Interviewer: The target is the transposon-transfer assisting protein from Bacillota: MMEFTHDEKILILIYQTGTRKDLIETLEQMKAQLDYDETELKEMSESLLLKLNRMSDKEFDGLCFYPDI

The starting nanobody, numbered sequentially, is: QVQLVESGGGLVQTGGSLRLSCAASGRTVGIAAVGWFRQAPGKEREFVSSIFWVNRNTFYANSVKGRFTISRDNAKNTVYLQMNSLKAEDTAVYYCAALTVPRILSGGPDEYDYWGQGTQVTVSS

Modelled complex:
């Protein structure tokens, strides 16, 4: 059972380009460029990365995110 | 921390075209989305179009679908709004805006953190 917060769903909508691995890479690159005082975006990104790393590619590909429907 | 400068506005006849530019500078790595809004005299700012910075997904208000196209230059921190088949109702000051910390994606202007000063678009018959 993998649930995403509202903030995490927003990050997926904004940064995903296709696959789970591409999203992980994009989030890691964005996180690495954050200033020390951008703690909120860093925390959201780290929380999402933990969940993405725990799931399979098939689980990710099966997700349904509004407003994509 | 992000500065936005619009350009490309002007006077054009109905049926004509204009291309607006929004040049972003400063801390652009944090930009999540860029949107275009417009405000006619005596009216509230209304959503026109937006683009997500990284994945380039685009969104349009119903009143401009099929006529306006938003895009982003790969080599520059610049977002464009190509406006075709212009109508008198498109007359307004056009603003670009940047969203850097995405908490809500309702499309309203309150979600956007940084704003340009605006560029006038006037469509005459």
């Amino acid at each position: 059972m993998m649930e995403f917060t509202h903030d995490e769903k927003i990050l997926i909508l904004i940064y995903q380009t296709g696959t789970r691995k591409d999203l992980i890479e994009t989030l890691e690159q964005m996180k690495a460029q954050l200033d020390y005082d951008e703690t909120e975006l860093k925390e959201m990104s780290e929380s999402l990365l933990l969940k993405l790393n725990r799931m399979s590619d098939k689980e990710f590909d099966g997700l349904c995110f509004y407003p994509d429907i | 921390q992000v500065q936005l400068v619009e350009s490309g506005g002007g006077l054009v006849q109905t049926g004509g075209s204009l291309r607006l530019s929004c040049a972003a500078s400063g801390r652009t790595v944090g930009i999540a989305a860029v949107g275009w809004f417009r405000q006619a005299p005596g009216k509230e700012r209304e959503f026109v179009s937006s683009i997500f910075w990284v994945n380039r997904n685009t969104f349009y208000a119903n009143s401009v679908k099929g006529r306006f196209t938003i895009s982003r230059d790969n080599a520059k921190n610049t977002v464009y709004l190509q406006m075709n088949s212009l109508k008198a109702e498109d007359t307004a000051v056009y603003y670009c805006a940047a969203l850097t910390v995405p908490r809500i994606l309702s499309g309203g202007p309150d979600e956007y953190d940084y704003w340009g000063q605006g560029t006038q678009v006037t469509v005459s018959s």

Designer: Every structure and binding outcome here is a computed prediction, not a measurement.

Interviewer: What comes of mutating the binder's leucine 105 to methionine, in CDR3?

Designer: Predicted affinity is about unchanged, so leucine stays. Neither version has a reliable placement on the target to interpret.

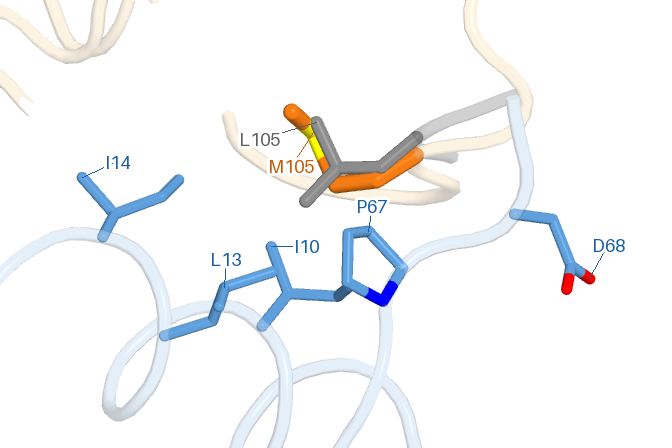
Leucine 105 to methionine, old side chain gray and new orange, with target Ile10, Leu13 and Ile14 in blue. Here and below, any dashes link polar atoms that lie close in one sampled model; the text counts only contacts that most of the models share.

Interviewer: And proline 102 to leucine, in the same loop?

Designer: A large predicted gain makes this the baseline. The binder now adopts a definite pose, with its Leu102 against target Glu40. Leucine may supply useful packing, or removing proline may free the loop to fit.

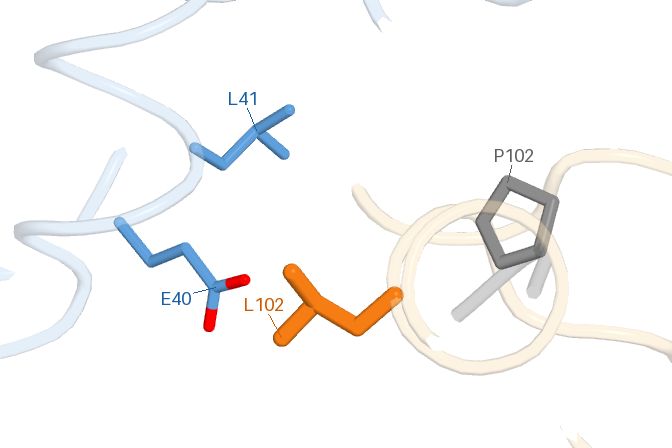
Proline 102 to leucine by target Glu40 and Leu41, with the old binder overlaid on the new pose.

Interviewer: What about glycine 30 to leucine, in CDR1?

Designer: The prediction hardly moves, and glycine stays. Glycine has no consistent partner, while leucine reaches target Met30. Other contacts shift too, with binder Asn55 losing hydrogen bonds, so gains and losses may cancel.

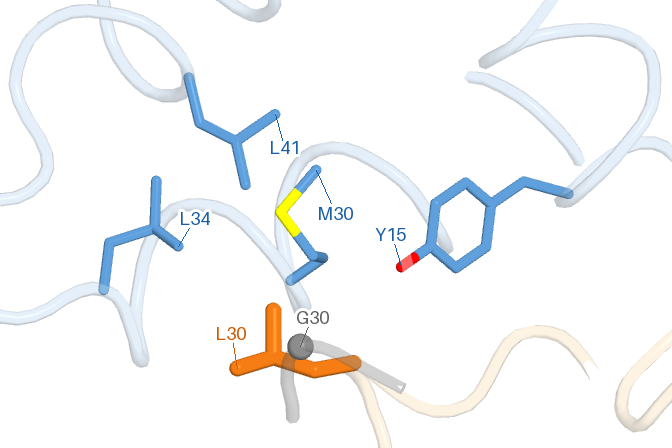
Glycine 30 to leucine, with target Tyr15 and Met30.

Interviewer: How does asparagine 55 to glutamine fare, in CDR2?

Designer: Predicted affinity decreases. Asparagine hydrogen-bonds to the target backbone at Leu13, Ile14 and Gln16, whereas glutamine keeps only the Leu13 bond. Its extra carbon probably pushes the amide out of position.

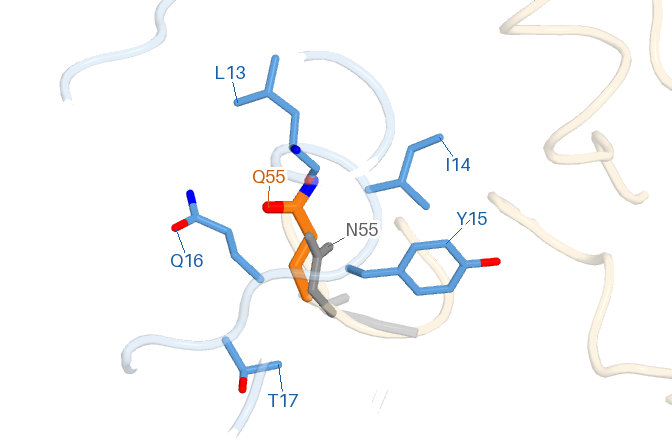
Asparagine 55 to glutamine, with target Leu13, Ile14 and Gln16.

Interviewer: And asparagine 55 to leucine?

Designer: That is predicted to destabilize the complex greatly, and the pose becomes uncertain. Leucine is similar in size, but its side chain cannot hydrogen-bond, which likely removes an anchor.

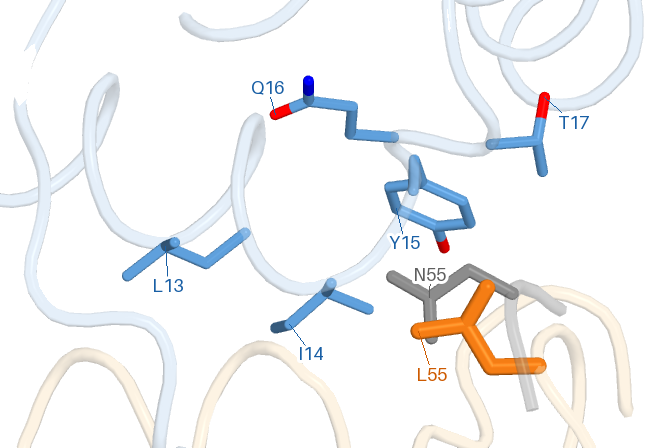
Asparagine 55 to leucine, with target Leu13 through Thr17.

Interviewer: What does phenylalanine 52 to glutamine do, also in CDR2?

Designer: It gives a predicted loss. The ring rests on target Leu13, while glutamine finds no lasting contact, and binder Asn55 loses its bonds to target Leu13 and Ile14. The ring may help seat the loop.

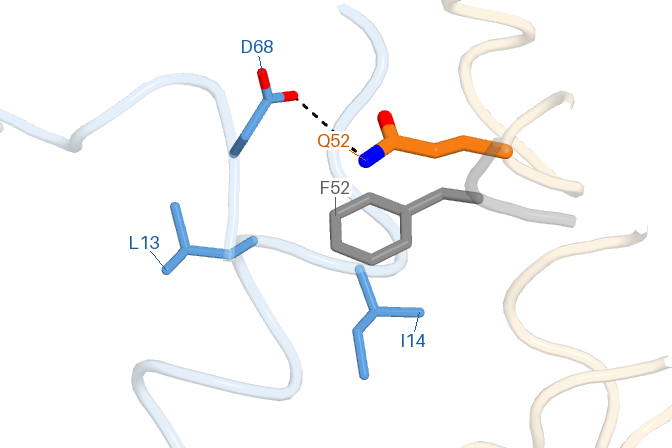
Phenylalanine 52 to glutamine, with target Leu13 and Ile14.

Interviewer: Back in CDR3, what about valine 101 to methionine?

Designer: This is expected to be a weaker binder. Valine touches target Ile14, and methionine adds target Leu11, Tyr15 and Leu41, but binder Ala32 comes away from Ile14. The longer chain may crowd its surroundings.

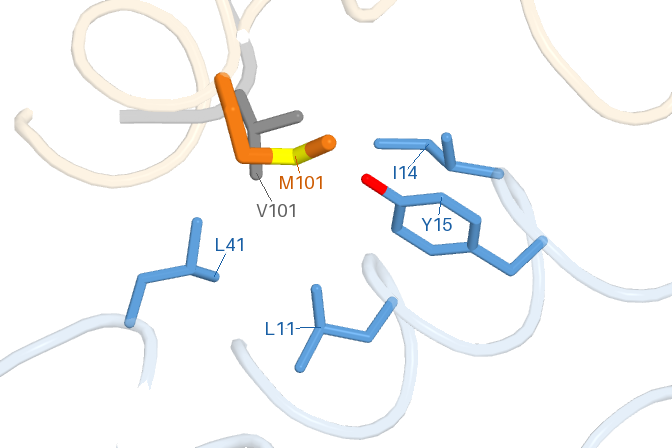
Valine 101 to methionine, with target Leu11, Ile14, Tyr15 and Leu41.

Interviewer: And valine 54 to methionine, in CDR2?

Designer: The mutation is predicted to destabilize the complex. Both side chains lie against target Tyr15, so the contacts offer no clear explanation.

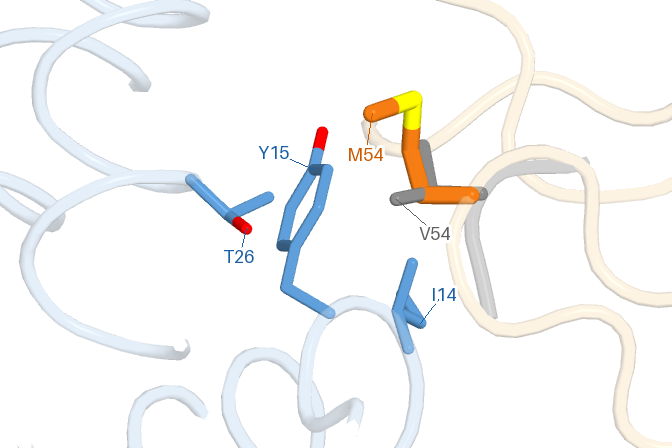
Valine 54 to methionine, with target Tyr15 and Thr26.

Interviewer: How does isoleucine 104 to leucine turn out, in CDR3?

Designer: Predicted affinity increases, and Leu104 joins Leu102 in the baseline. It keeps the contact with target Ile10 and adds target Ile69, although binder Ala32 leaves target Ile14. The different branching may suit this hydrophobic surface better.

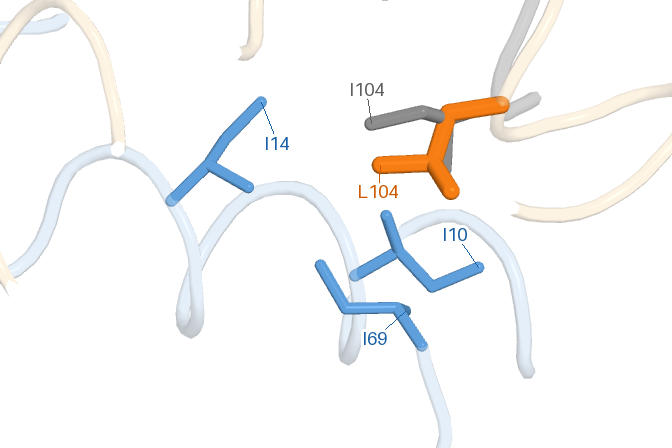
Isoleucine 104 to leucine, with target Ile10, Ile14 and Ile69.

Interviewer: From that baseline, what about asparagine 55 to proline?

Designer: The predicted loss is large, with no dependable pose left. Proline cannot donate asparagine's hydrogen bonds to the target backbone, and its ring may also distort CDR2.

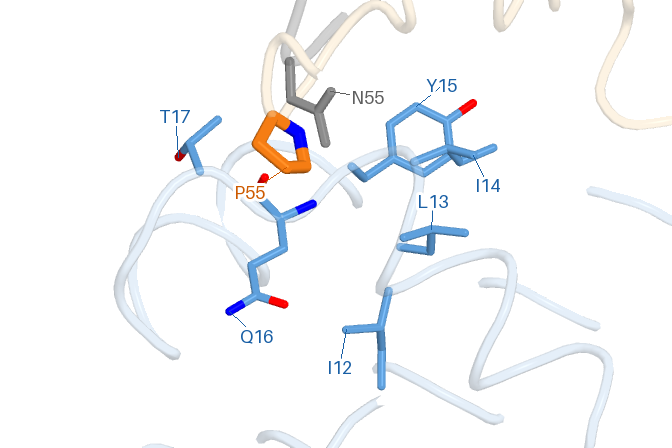
Asparagine 55 to proline, overlaid on the earlier pose, with target Ile12 through Thr17.

Interviewer: What happens with valine 29 to methionine, in CDR1?

Designer: Predicted affinity decreases sharply. Methionine keeps valine's contacts with target Met30 and Gln33, adds target Gln29, and forms backbone hydrogen bonds to target Tyr15 and Gln33. However, binder Leu102 and Leu105 lose target Glu40 and Met44 respectively, suggesting that accommodating it unsettles CDR3.

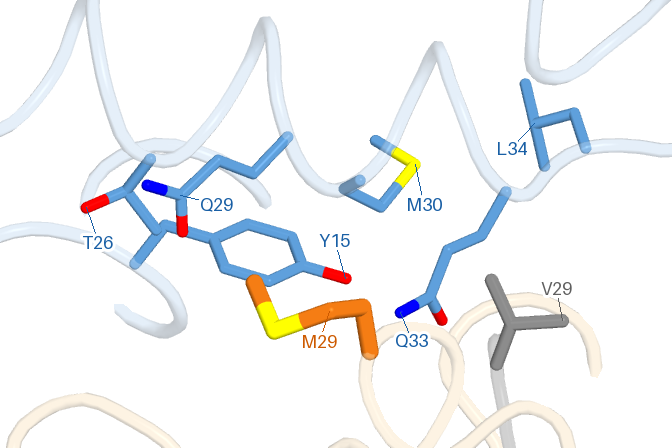
Valine 29 to methionine, with target Tyr15, Gln29, Met30 and Gln33.

Interviewer: And leucine 105 to phenylalanine?

Designer: Predicted affinity stays about level, so the baseline holds. The ring keeps leucine's contacts with target Asp7, Ile10 and Met44 and extends to target Leu11 and Leu41, with no evident benefit.

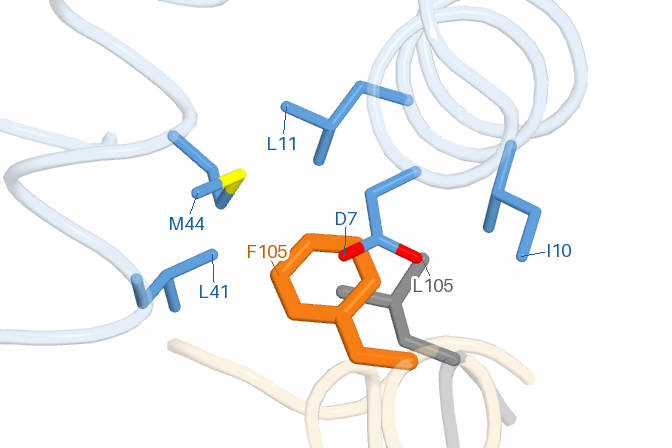
Leucine 105 to phenylalanine, with target Asp7, Ile10, Leu11, Leu41 and Met44.

Interviewer: This step changes valine 101 to leucine. What follows?

Designer: A weaker binder is expected. Leucine trades target Ile14 for Leu11, Tyr15 and Leu41, while its CDR3 neighbours lose target Glu40 and Met44. As with methionine, extra bulk seems to fit poorly here.

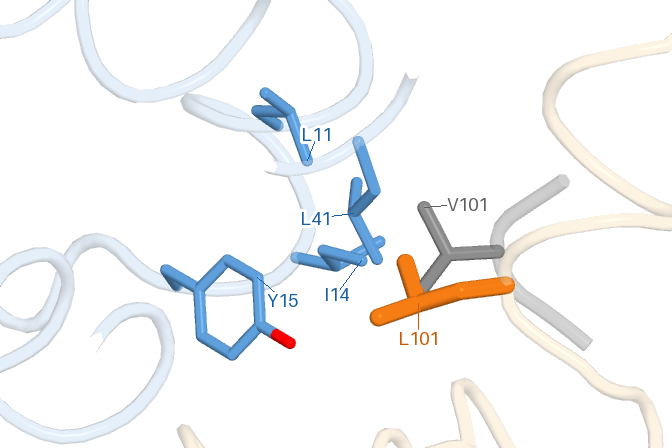
Valine 101 to leucine, with target Leu11, Ile14, Tyr15 and Leu41.

Interviewer: What about leucine 102 to methionine?

Designer: There is no clear predicted change, and leucine remains. Both sit against target Glu40 and Leu41, so either hydrophobic chain appears to serve.

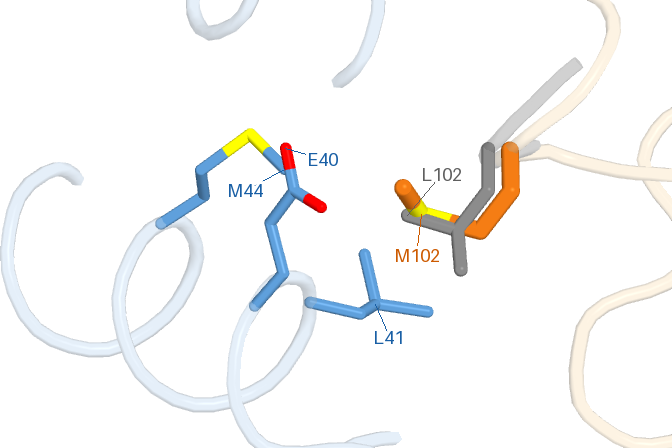
Leucine 102 to methionine, with target Glu40 and Leu41.

Interviewer: And leucine 105 to valine?

Designer: It is predicted to stabilize the complex and enters the baseline. Valine retains target Asp7, Ile10 and Met44, and its backbone gains a hydrogen bond to target His6. Binder Val101 also reaches target Leu41. The shorter side chain may let the loop settle closer.

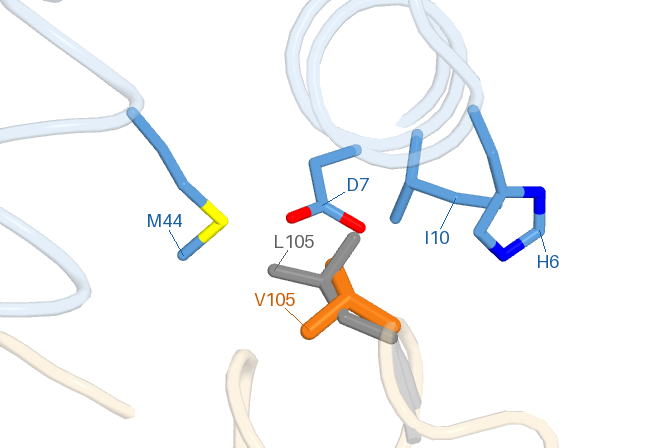
Leucine 105 to valine, with target His6, Asp7, Ile10 and Met44.

Interviewer: How does valine 29 to proline compare with that baseline?

Designer: It brings a predicted loss. Proline still touches target Gln33 but gives up target Met30, probably a useful hydrophobic partner for valine.

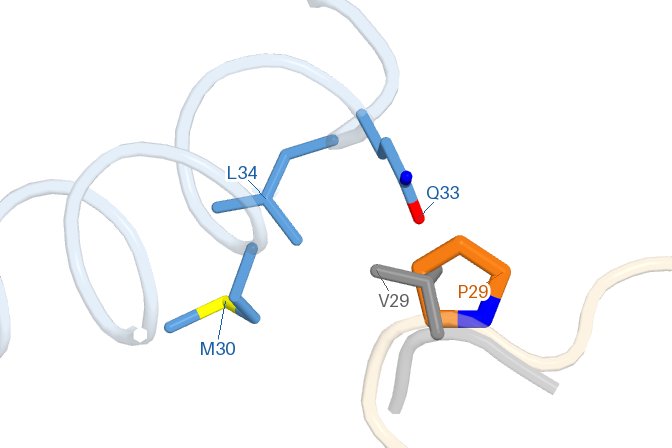
Valine 29 to proline, with target Met30 and Gln33.

Interviewer: And valine 29 to methionine, now with binder Val105 in place?

Designer: Again, a much weaker binder is expected. Where valine meets target Met30 and Gln33, this variant has no trustworthy pose, so its contacts cannot tell us why.

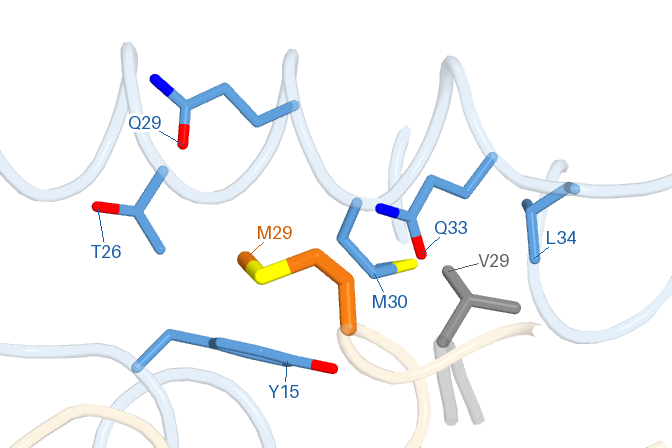
Valine 29 to methionine, with target Tyr15, Met30 and Gln33.

Interviewer: Which design is best overall?

Designer: The one combining proline 102 to leucine, isoleucine 104 to leucine and leucine 105 to valine. It shows a large predicted gain over the start and a confidently modelled interface.

Its sequence is: QVQLVESGGGLVQTGGSLRLSCAASGRTVGIAAVGWFRQAPGKEREFVSSIFWVNRNTFYANSVKGRFTISRDNAKNTVYLQMNSLKAEDTAVYYCAALTVLRLVSGGPDEYDYWGQGTQVTVSS

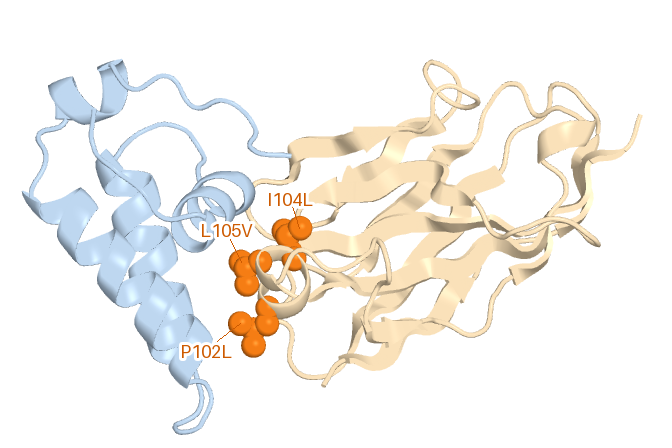
The final complex, target pale blue and binder pale orange, with side chains that differ from the start as orange spheres.

Interviewer: What does this target want from a binder?

Designer: The predictions favor hydrophobic CDR3 side chains fitted to the target's helices: Val101 on target Ile14 and Leu41, leucine or methionine at 102 on target Glu40, Leu104 on target Ile10, and a compact Val105 whose backbone bonds to target His6.

In CDR2, they favor Asn55 bonding to the target backbone, supported by aromatic Phe52 on target Leu13 and Ile14 and small Val54 on target Tyr15. In CDR1, Val29 covers target Met30 and Gln33. Binder Arg27 forms modelled salt bridges with target Asp35 and Glu38, though no step tests their value.

They argue against replacing the binder's Asn55, swapping its Phe52 for glutamine, putting proline at 29, or lengthening the valines at 29, 54 and 101. Fit appears to matter more than how many target residues a side chain touches.